# Mutations in a nanobody designed against the Cohaesibacter UPF0102 protein SAMN06265368_3047

The starting design is a 117-residue nanobody (VHH) that sits against a helix, a strand and neighbouring loops of its target, the Cohaesibacter UPF0102 protein SAMN06265368_3047. All structures, and the binding outcomes drawn from them, are computed rather than measured.

Target sequence: MPLHRPDKSKAQPSGKELKKRQTYKQGLKAERWAMWILRAKGYSIRAQRYKAQGGEIDLIAQKGKSLVFVEVKYRQSLEDALYSITPRNQARIVAASQHYLANHSCEAFETFRFDVMAFAPKKGLLPRYQHIENAFEAF

Starting design: QLQLVESGGGLVQAGGSLRLSCTASGSFLLAGWFRQGPGKEREFVASIIASSGLTYYVDSVKGRFTISRDNAKNTLYLQMNSLKSEDTAVYYCAAFRNERGTMRRHWGKGTRVTVSS

Backbone model:
Amino acid sequence: MPLHRPDKSKAQPSGKELKKRQTYKQGLKAERWAMWILRAKGYSIRAQRYKAQGGEIDLIAQKGKSLVFVEVKYRQSLEDALYSITPRNQARIVAASQHYLANHSCEAFETFRFDVMAFAPKKGLLPRYQHIENAFEAF
Amino acid sequence: QLQLVESGGGLVQAGGSLRLSCTASGSFLLAGWFRQGPGKEREFVASIIASSGLTYYVDSVKGRFTISRDNAKNTLYLQMNSLKSEDTAVYYCAAFRNERGTMRRHWGKGTRVTVSS
């Protein structure tokens, strides 16, 4: 009788699980870098990971009377990060922004926009990044 | 420039009703009503998202005021019921318009509402 080889599947996490963990950690780092860059540009951070209306906004920032809803993306290249913004992502950001706008004083700002901040692995001291202002229109 | 013209203000007795209108010179997306009472700062009253019809109200007017819109006429409404003396104010219409990717707020000149006891 030939011996049956044991199933090894439960001994190790799947490659999909390991990739998910790494992506999550890189996303947290990218949000921290985005906040640092925005503050260096003179923005104040009004909210992080704002959830409402079935959507989520990574960062809400303000400079003077301009309010900015920011989506943060991290990928192996800046092009991949920018292409990762989908219509579904945009719809979720818009839904949450509508709730934010309705529940905060409209006198605090005169304009608002949607930005994307894309990040890729660093080549030196700081991560490579691109800040795209007015990346999409929701209304 | 987006122009906003309010109408429907006037003198009304406490407990009465009044309907404000705001006609825009073009389409709008997020719009609302604000008011400024004597010696007070301008405060938010109600807002509506033109496409979805979702509405929001300050707590002091919930159940008494109703915001609505007619997108075909570029018109915003505020139905005010059970009016109180504290509702006496100049009422302003405001709306955001897309200006080259940035949403910019525009204001009307206001319409006066006086609630007598």

Numbering is sequential along each chain, with no antibody scheme, and residues are the binder's unless assigned to the target.

M103 pairs its backbone with target strand residue F112 and packs against target F112 and F139. Beside it, T102 and R104 rest on target T111, while R105 hydrogen-bonds to the target loop at C106 and E110. L30, I49 and Y56 meet the target helix.

## I49L, F96Y and R105N

In the starting design, I49 rests on target Q98, F96 lies against target F109 and F112, and R105 engages target C106 and E110. The I49L/F96Y/R105N variant is likely to bind far less avidly than the start. It has no reliable pose, and the loss cannot be assigned to any one mutation.

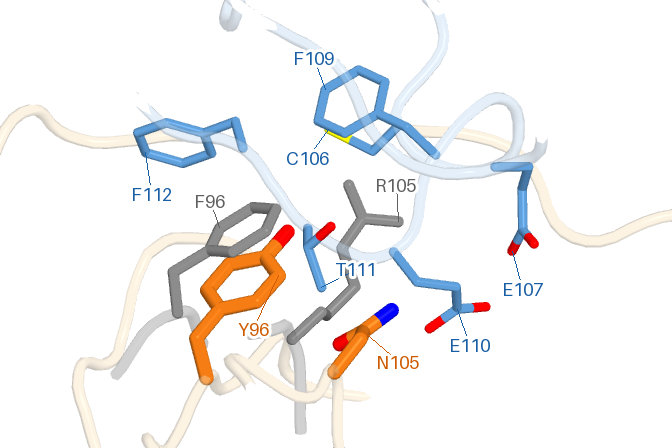
R105N and F96Y are overlaid on the earlier pose near target C106, F109, E110 and F112, with old side chains gray, new ones orange and target residues blue. Dashes in these pictures mark polar contacts in a single prediction; some don't hold up in repeat predictions, and the text doesn't count them.

## R104Y

R104 packs against target T111. When R104Y is tried, modelled binding drops sharply. The candidate cannot be placed with confidence, so its contacts offer no explanation, although the lost positive charge may matter near target E110.

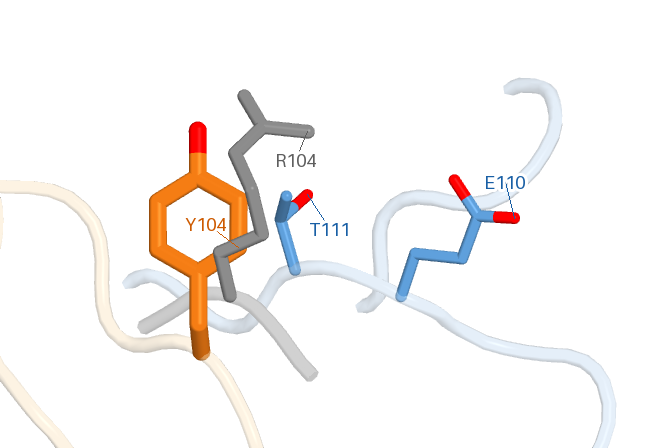
R104Y is shown with target E110 and T111.

## L30N

L30 contacts target helix residue L101. With L30N, the binder is predicted to bind much less tightly. No dependable pose emerges, but a polar amide is plausibly a poor substitute for leucine against a hydrophobic surface.

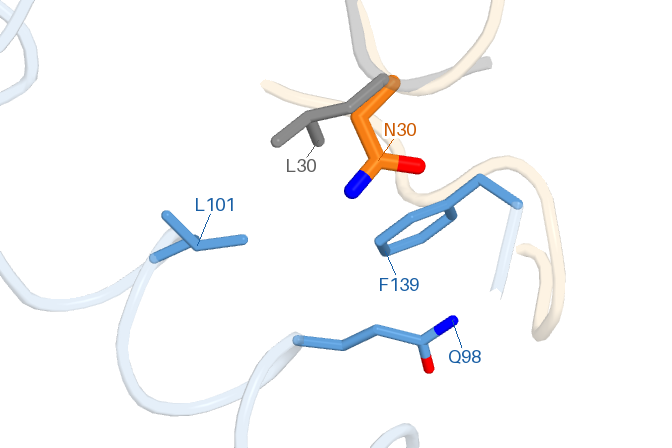
L30N is overlaid on the earlier pose near target Q98, L101 and F139.

## S51I, S52G and N98R

S51 and S52 make no consistent target contact, whereas N98 hydrogen-bonds to target E137. The S51I/S52G/N98R variant is expected to bind less avidly than the best design so far, still the start. Its placement is uncertain, leaving both the cause and any arginine pairing with target E137 unresolved.

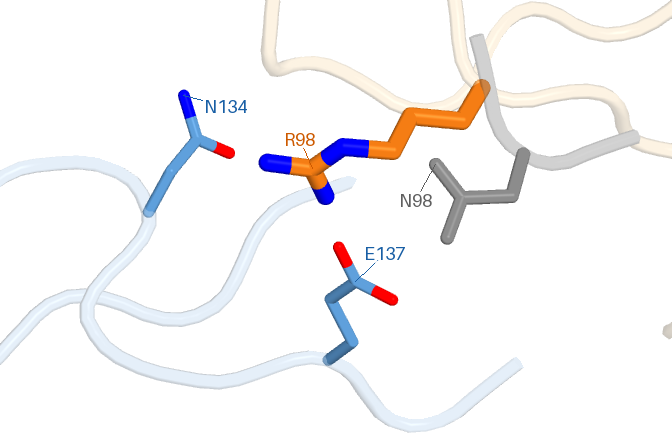
N98R is shown with target N134 and E137.

## I49F, R100G and M103Y

I49 contacts target Q98, R100 grazes target N134, and M103 lies against target F112 and F139. When I49F, R100G and M103Y are tried together, modelled binding rises, and all three are carried forward.

F49 reaches target F139 as well as Q98, while G100 remains peripheral. Y103 keeps methionine's contacts, adds packing against target F114, and hydrogen-bonds to the backbone of target A138 and F139. A ring tipped with a hydroxyl seems suited to this aromatic patch edged by backbone groups, though this candidate does not isolate its contribution.

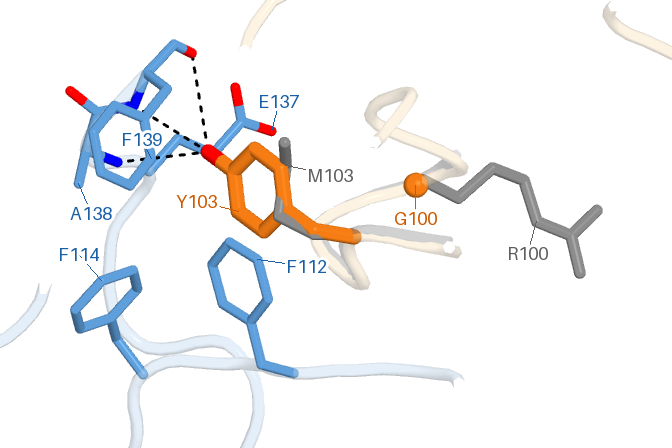
M103Y and R100G are shown with target F112, F114, A138 and F139.

## Y103V

Y103 spans target F112, F114 and the terminal A138 and F139. With Y103V, the binder is predicted to bind far less tightly. Valine retains backbone pairing and packing with target F112 but loses the rest, suggesting that its short side chain cannot reach across the patch.

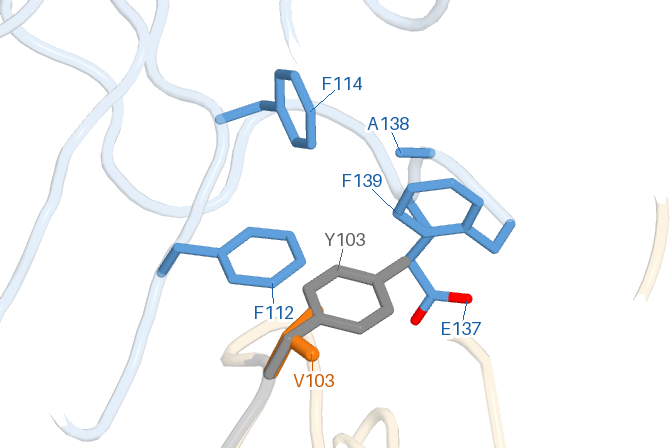
Y103V is shown with target F112, F114, A138 and F139.

## R105Q

In the best design so far, R105 packs against target E110 and pairs with its backbone. The R105Q variant is expected to bind far less avidly. Glutamine keeps both interactions and also touches target C106, so the contacts do not explain the loss. Arginine's charge may suit the acidic surroundings of target E107 and E110.

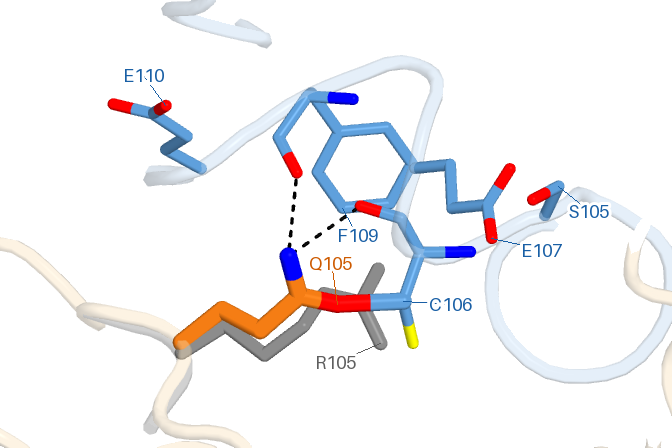
R105Q is shown with target C106, E107 and E110.

## L54I, N98S and Y103M

L54 brushes target Q53 and Q98, N98 bonds to target E137, and Y103 covers the aromatic patch. When L54I, N98S and Y103M are combined, modelled binding drops.

I54 only grazes target Q98, S98 has no stable contact, and M103 holds target F112 alone. Losing tyrosine's reach is a plausible cause, as with Y103V, but the other mutations may contribute.

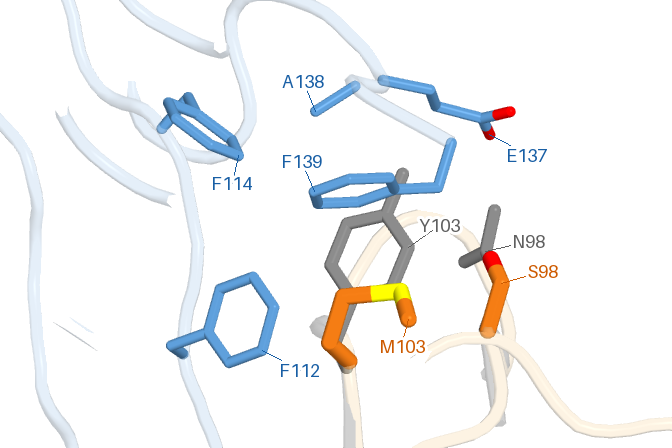
Y103M and N98S are shown with target F112, F114, E137 and F139.

## N98S

N98 hydrogen-bonds to target loop residue E137. With N98S alone, the binder is predicted to bind about as tightly, and N98 is retained. Here serine keeps the bond, and the G101 backbone gains one to target E137. Either small polar side chain seems adequate.

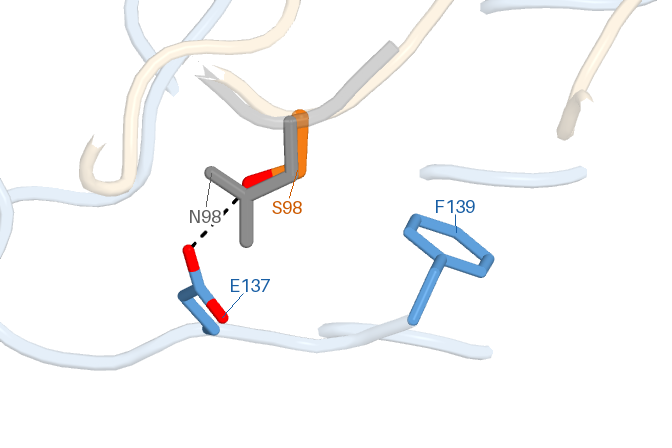
N98S is shown with target E137 and F139.

## G101E

G101 lightly touches target F112, R113, N134 and E137. The G101E variant is expected to bind less avidly than the best design so far.

E101 only skims target R113 and N134, while neighbouring T102 gains packing against target R113 but loses its hydrogen bond to target N134. Glutamate may distort the binder loop or be repelled by target E137.

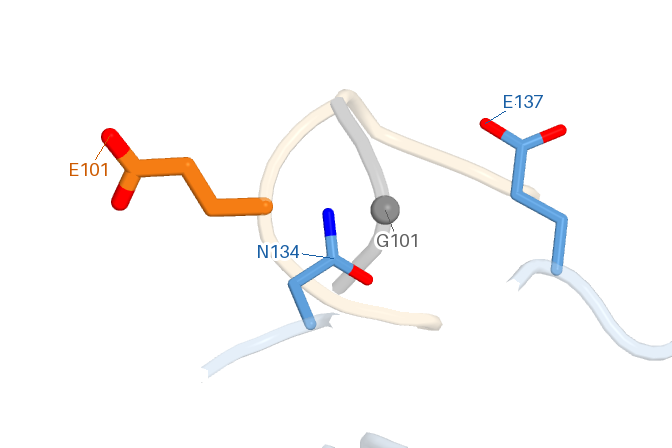
G101E is shown with target N134 and E137.

## L29A

L29 rests against the target's terminal F139. When L29A is tried, modelled binding rises sharply, and the mutation is carried forward. Alanine makes no persistent target contact, so direct interactions do not account for the gain. Removing bulk may let nearby residues settle better around target F139.

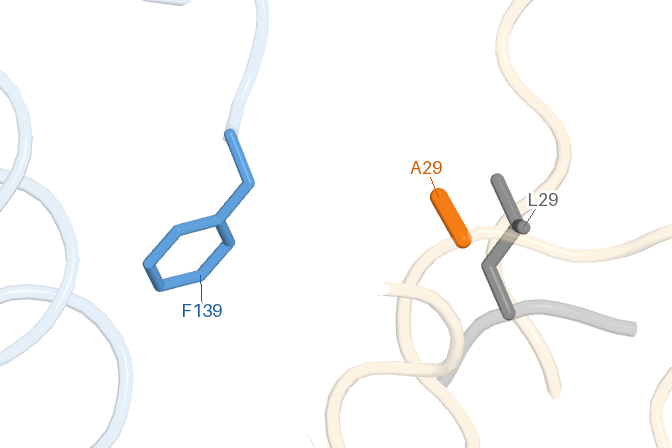
L29A is shown with target F139.

## F49T

F49 now contacts target helix residues V94 and Q98, along with target F139. With F49T, the binder is predicted to bind more tightly, and this candidate becomes the best design so far.

Threonine keeps only target F139, while F96 gains packing against target L101. A smaller side chain may allow a better fit along the helix.

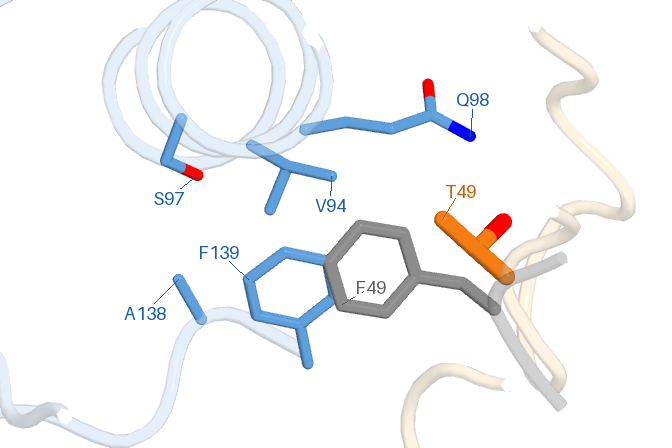
F49T is shown with target V94, Q98 and F139.

## T55Y

T55 makes glancing contact with target Q53 and Q98. The T55Y variant is expected to bind about as well as the best design so far and is not kept. Tyrosine touches the same residues just as lightly, suggesting that its ring finds little to engage.

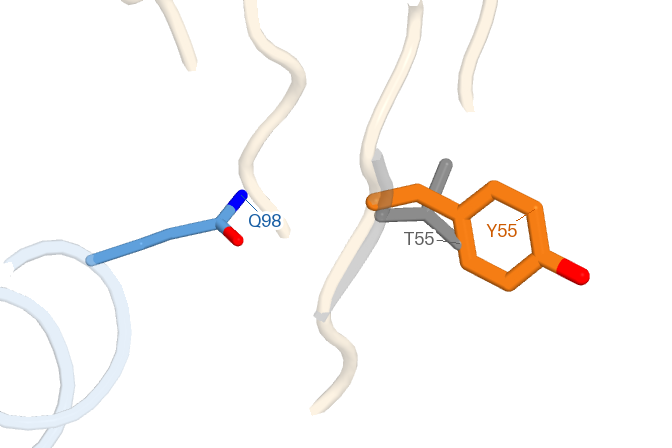
T55Y is shown with target Q98.

## T49F, S51N and N98S

T49 contacts target F139, S51 has no regular partner, and N98 bonds to target E137. When T49F, S51N and N98S are combined, modelled binding drops steeply.

F49 regains target Q98, N51 grazes target F139, and S98 keeps the bond to target E137. Elsewhere, F96 gains target F109 and L54 loses target A95. Renewed crowding at position 49 would agree with the F49T result, but the mutations are not separated here.

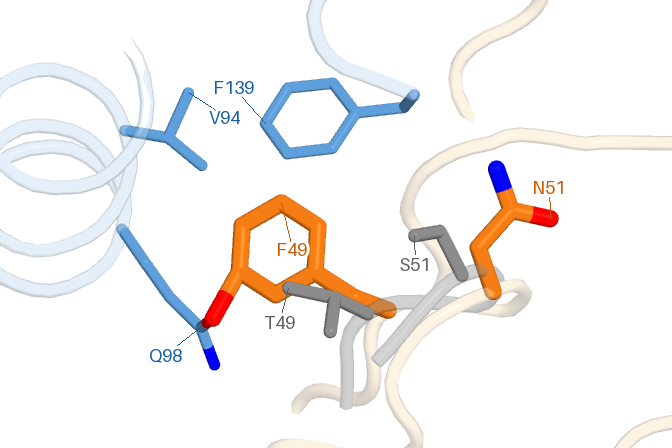
T49F and S51N are shown with target V94, Q98 and F139.

## L54D, Y103R and R104D

L54 lies against target A95 and Q98, with a backbone hydrogen bond to the latter. Y103 covers the aromatic patch, and R104 rests on target T111. With L54D, Y103R and R104D, the binder is predicted to bind far less tightly.

No trustworthy pose results. Charging two packing positions and reversing a charge near target E110 could each be costly.

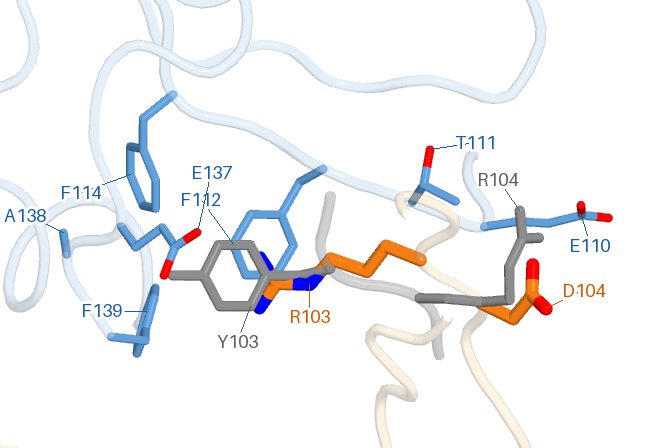
Y103R and R104D are overlaid on the earlier pose near target E110, T111, F112, F114 and F139.

## R105F

R105 packs against target C106 and hydrogen-bonds to the backbone of target C106 and E110. The R105F variant is expected to bind far less avidly than the best design so far.

Phenylalanine keeps the backbone pairing with target E110 and contacts target C106, E110 and F112. However, the hydrogen bond to target C106 disappears, as does packing of F34 and W107 against that residue. Added aromatic contact apparently cannot replace arginine's polar interactions.

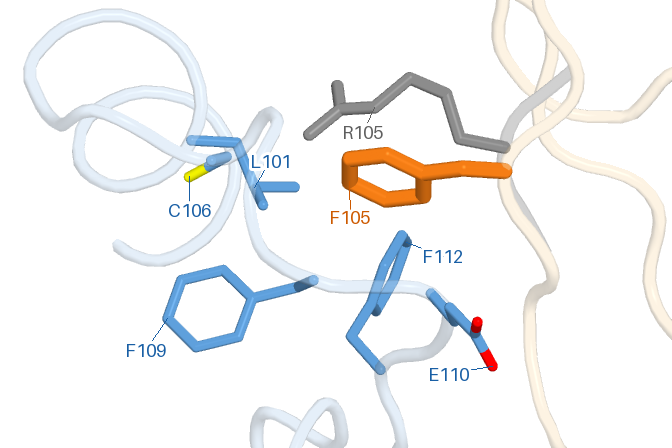
R105F is shown with target C106, E110 and F112.

## R105T

R105 again starts out bridging target C106 and E110. When R105T is tried, modelled binding drops sharply.

Threonine hydrogen-bonds to the backbone of target E110 but loses target C106. R42 gains a salt bridge with target E107, while F96 loses target L101. As with glutamine, polarity without arginine's length and charge seems insufficient.

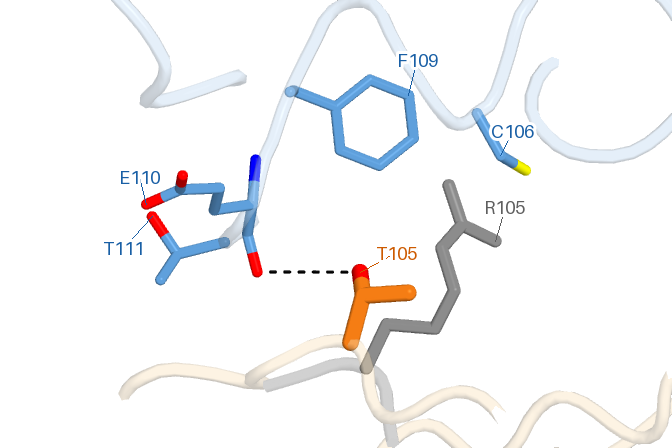
R105T is shown with target C106, F109 and E110.

## L29A, I49T, R100G and M103Y together

The best design overall carries these four mutations relative to the start. It is predicted to bind far more tightly, with a confidently modelled interface.

Final design: QLQLVESGGGLVQAGGSLRLSCTASGSFALAGWFRQGPGKEREFVASITASSGLTYYVDSVKGRFTISRDNAKNTLYLQMNSLKSEDTAVYYCAAFRNEGGTYRRHWGKGTRVTVSS

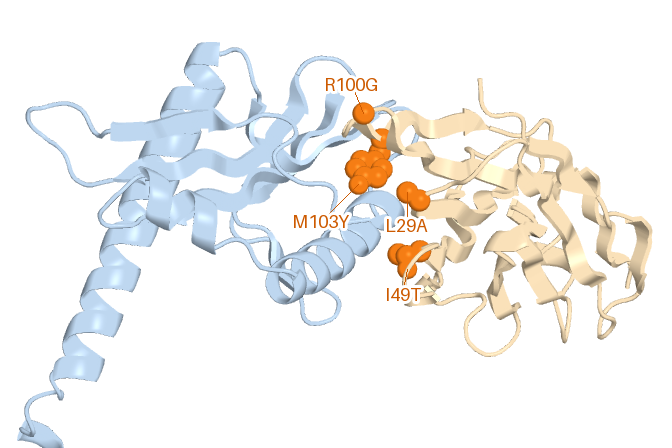
The final complex shows the target in pale blue and the binder in pale orange, with side chains that differ from the start as orange spheres.

The predictions favor a binder loop that pairs its backbone with target E110 and F112 and presents tyrosine at 103 and arginine at 105. Y103 packs among target F112, F114 and F139 and bonds to the terminal backbone, while R105 holds the acidic target loop. Arginine is also preferred at 104, glycine at 101, and leucine at 30, which now contacts target F139. S47, L54, Y56 and F96 line the target helix, although none is tested alone.

Near target F139, the predictions favor smaller residues, alanine at 29 and threonine at 49, even at the expense of direct contacts. Position 98 accepts asparagine or serine, and position 55 threonine or tyrosine. They disfavor shortening Y103, replacing R104 or R105 with the neutral residues tried, making L30 polar, or putting glutamate at 101.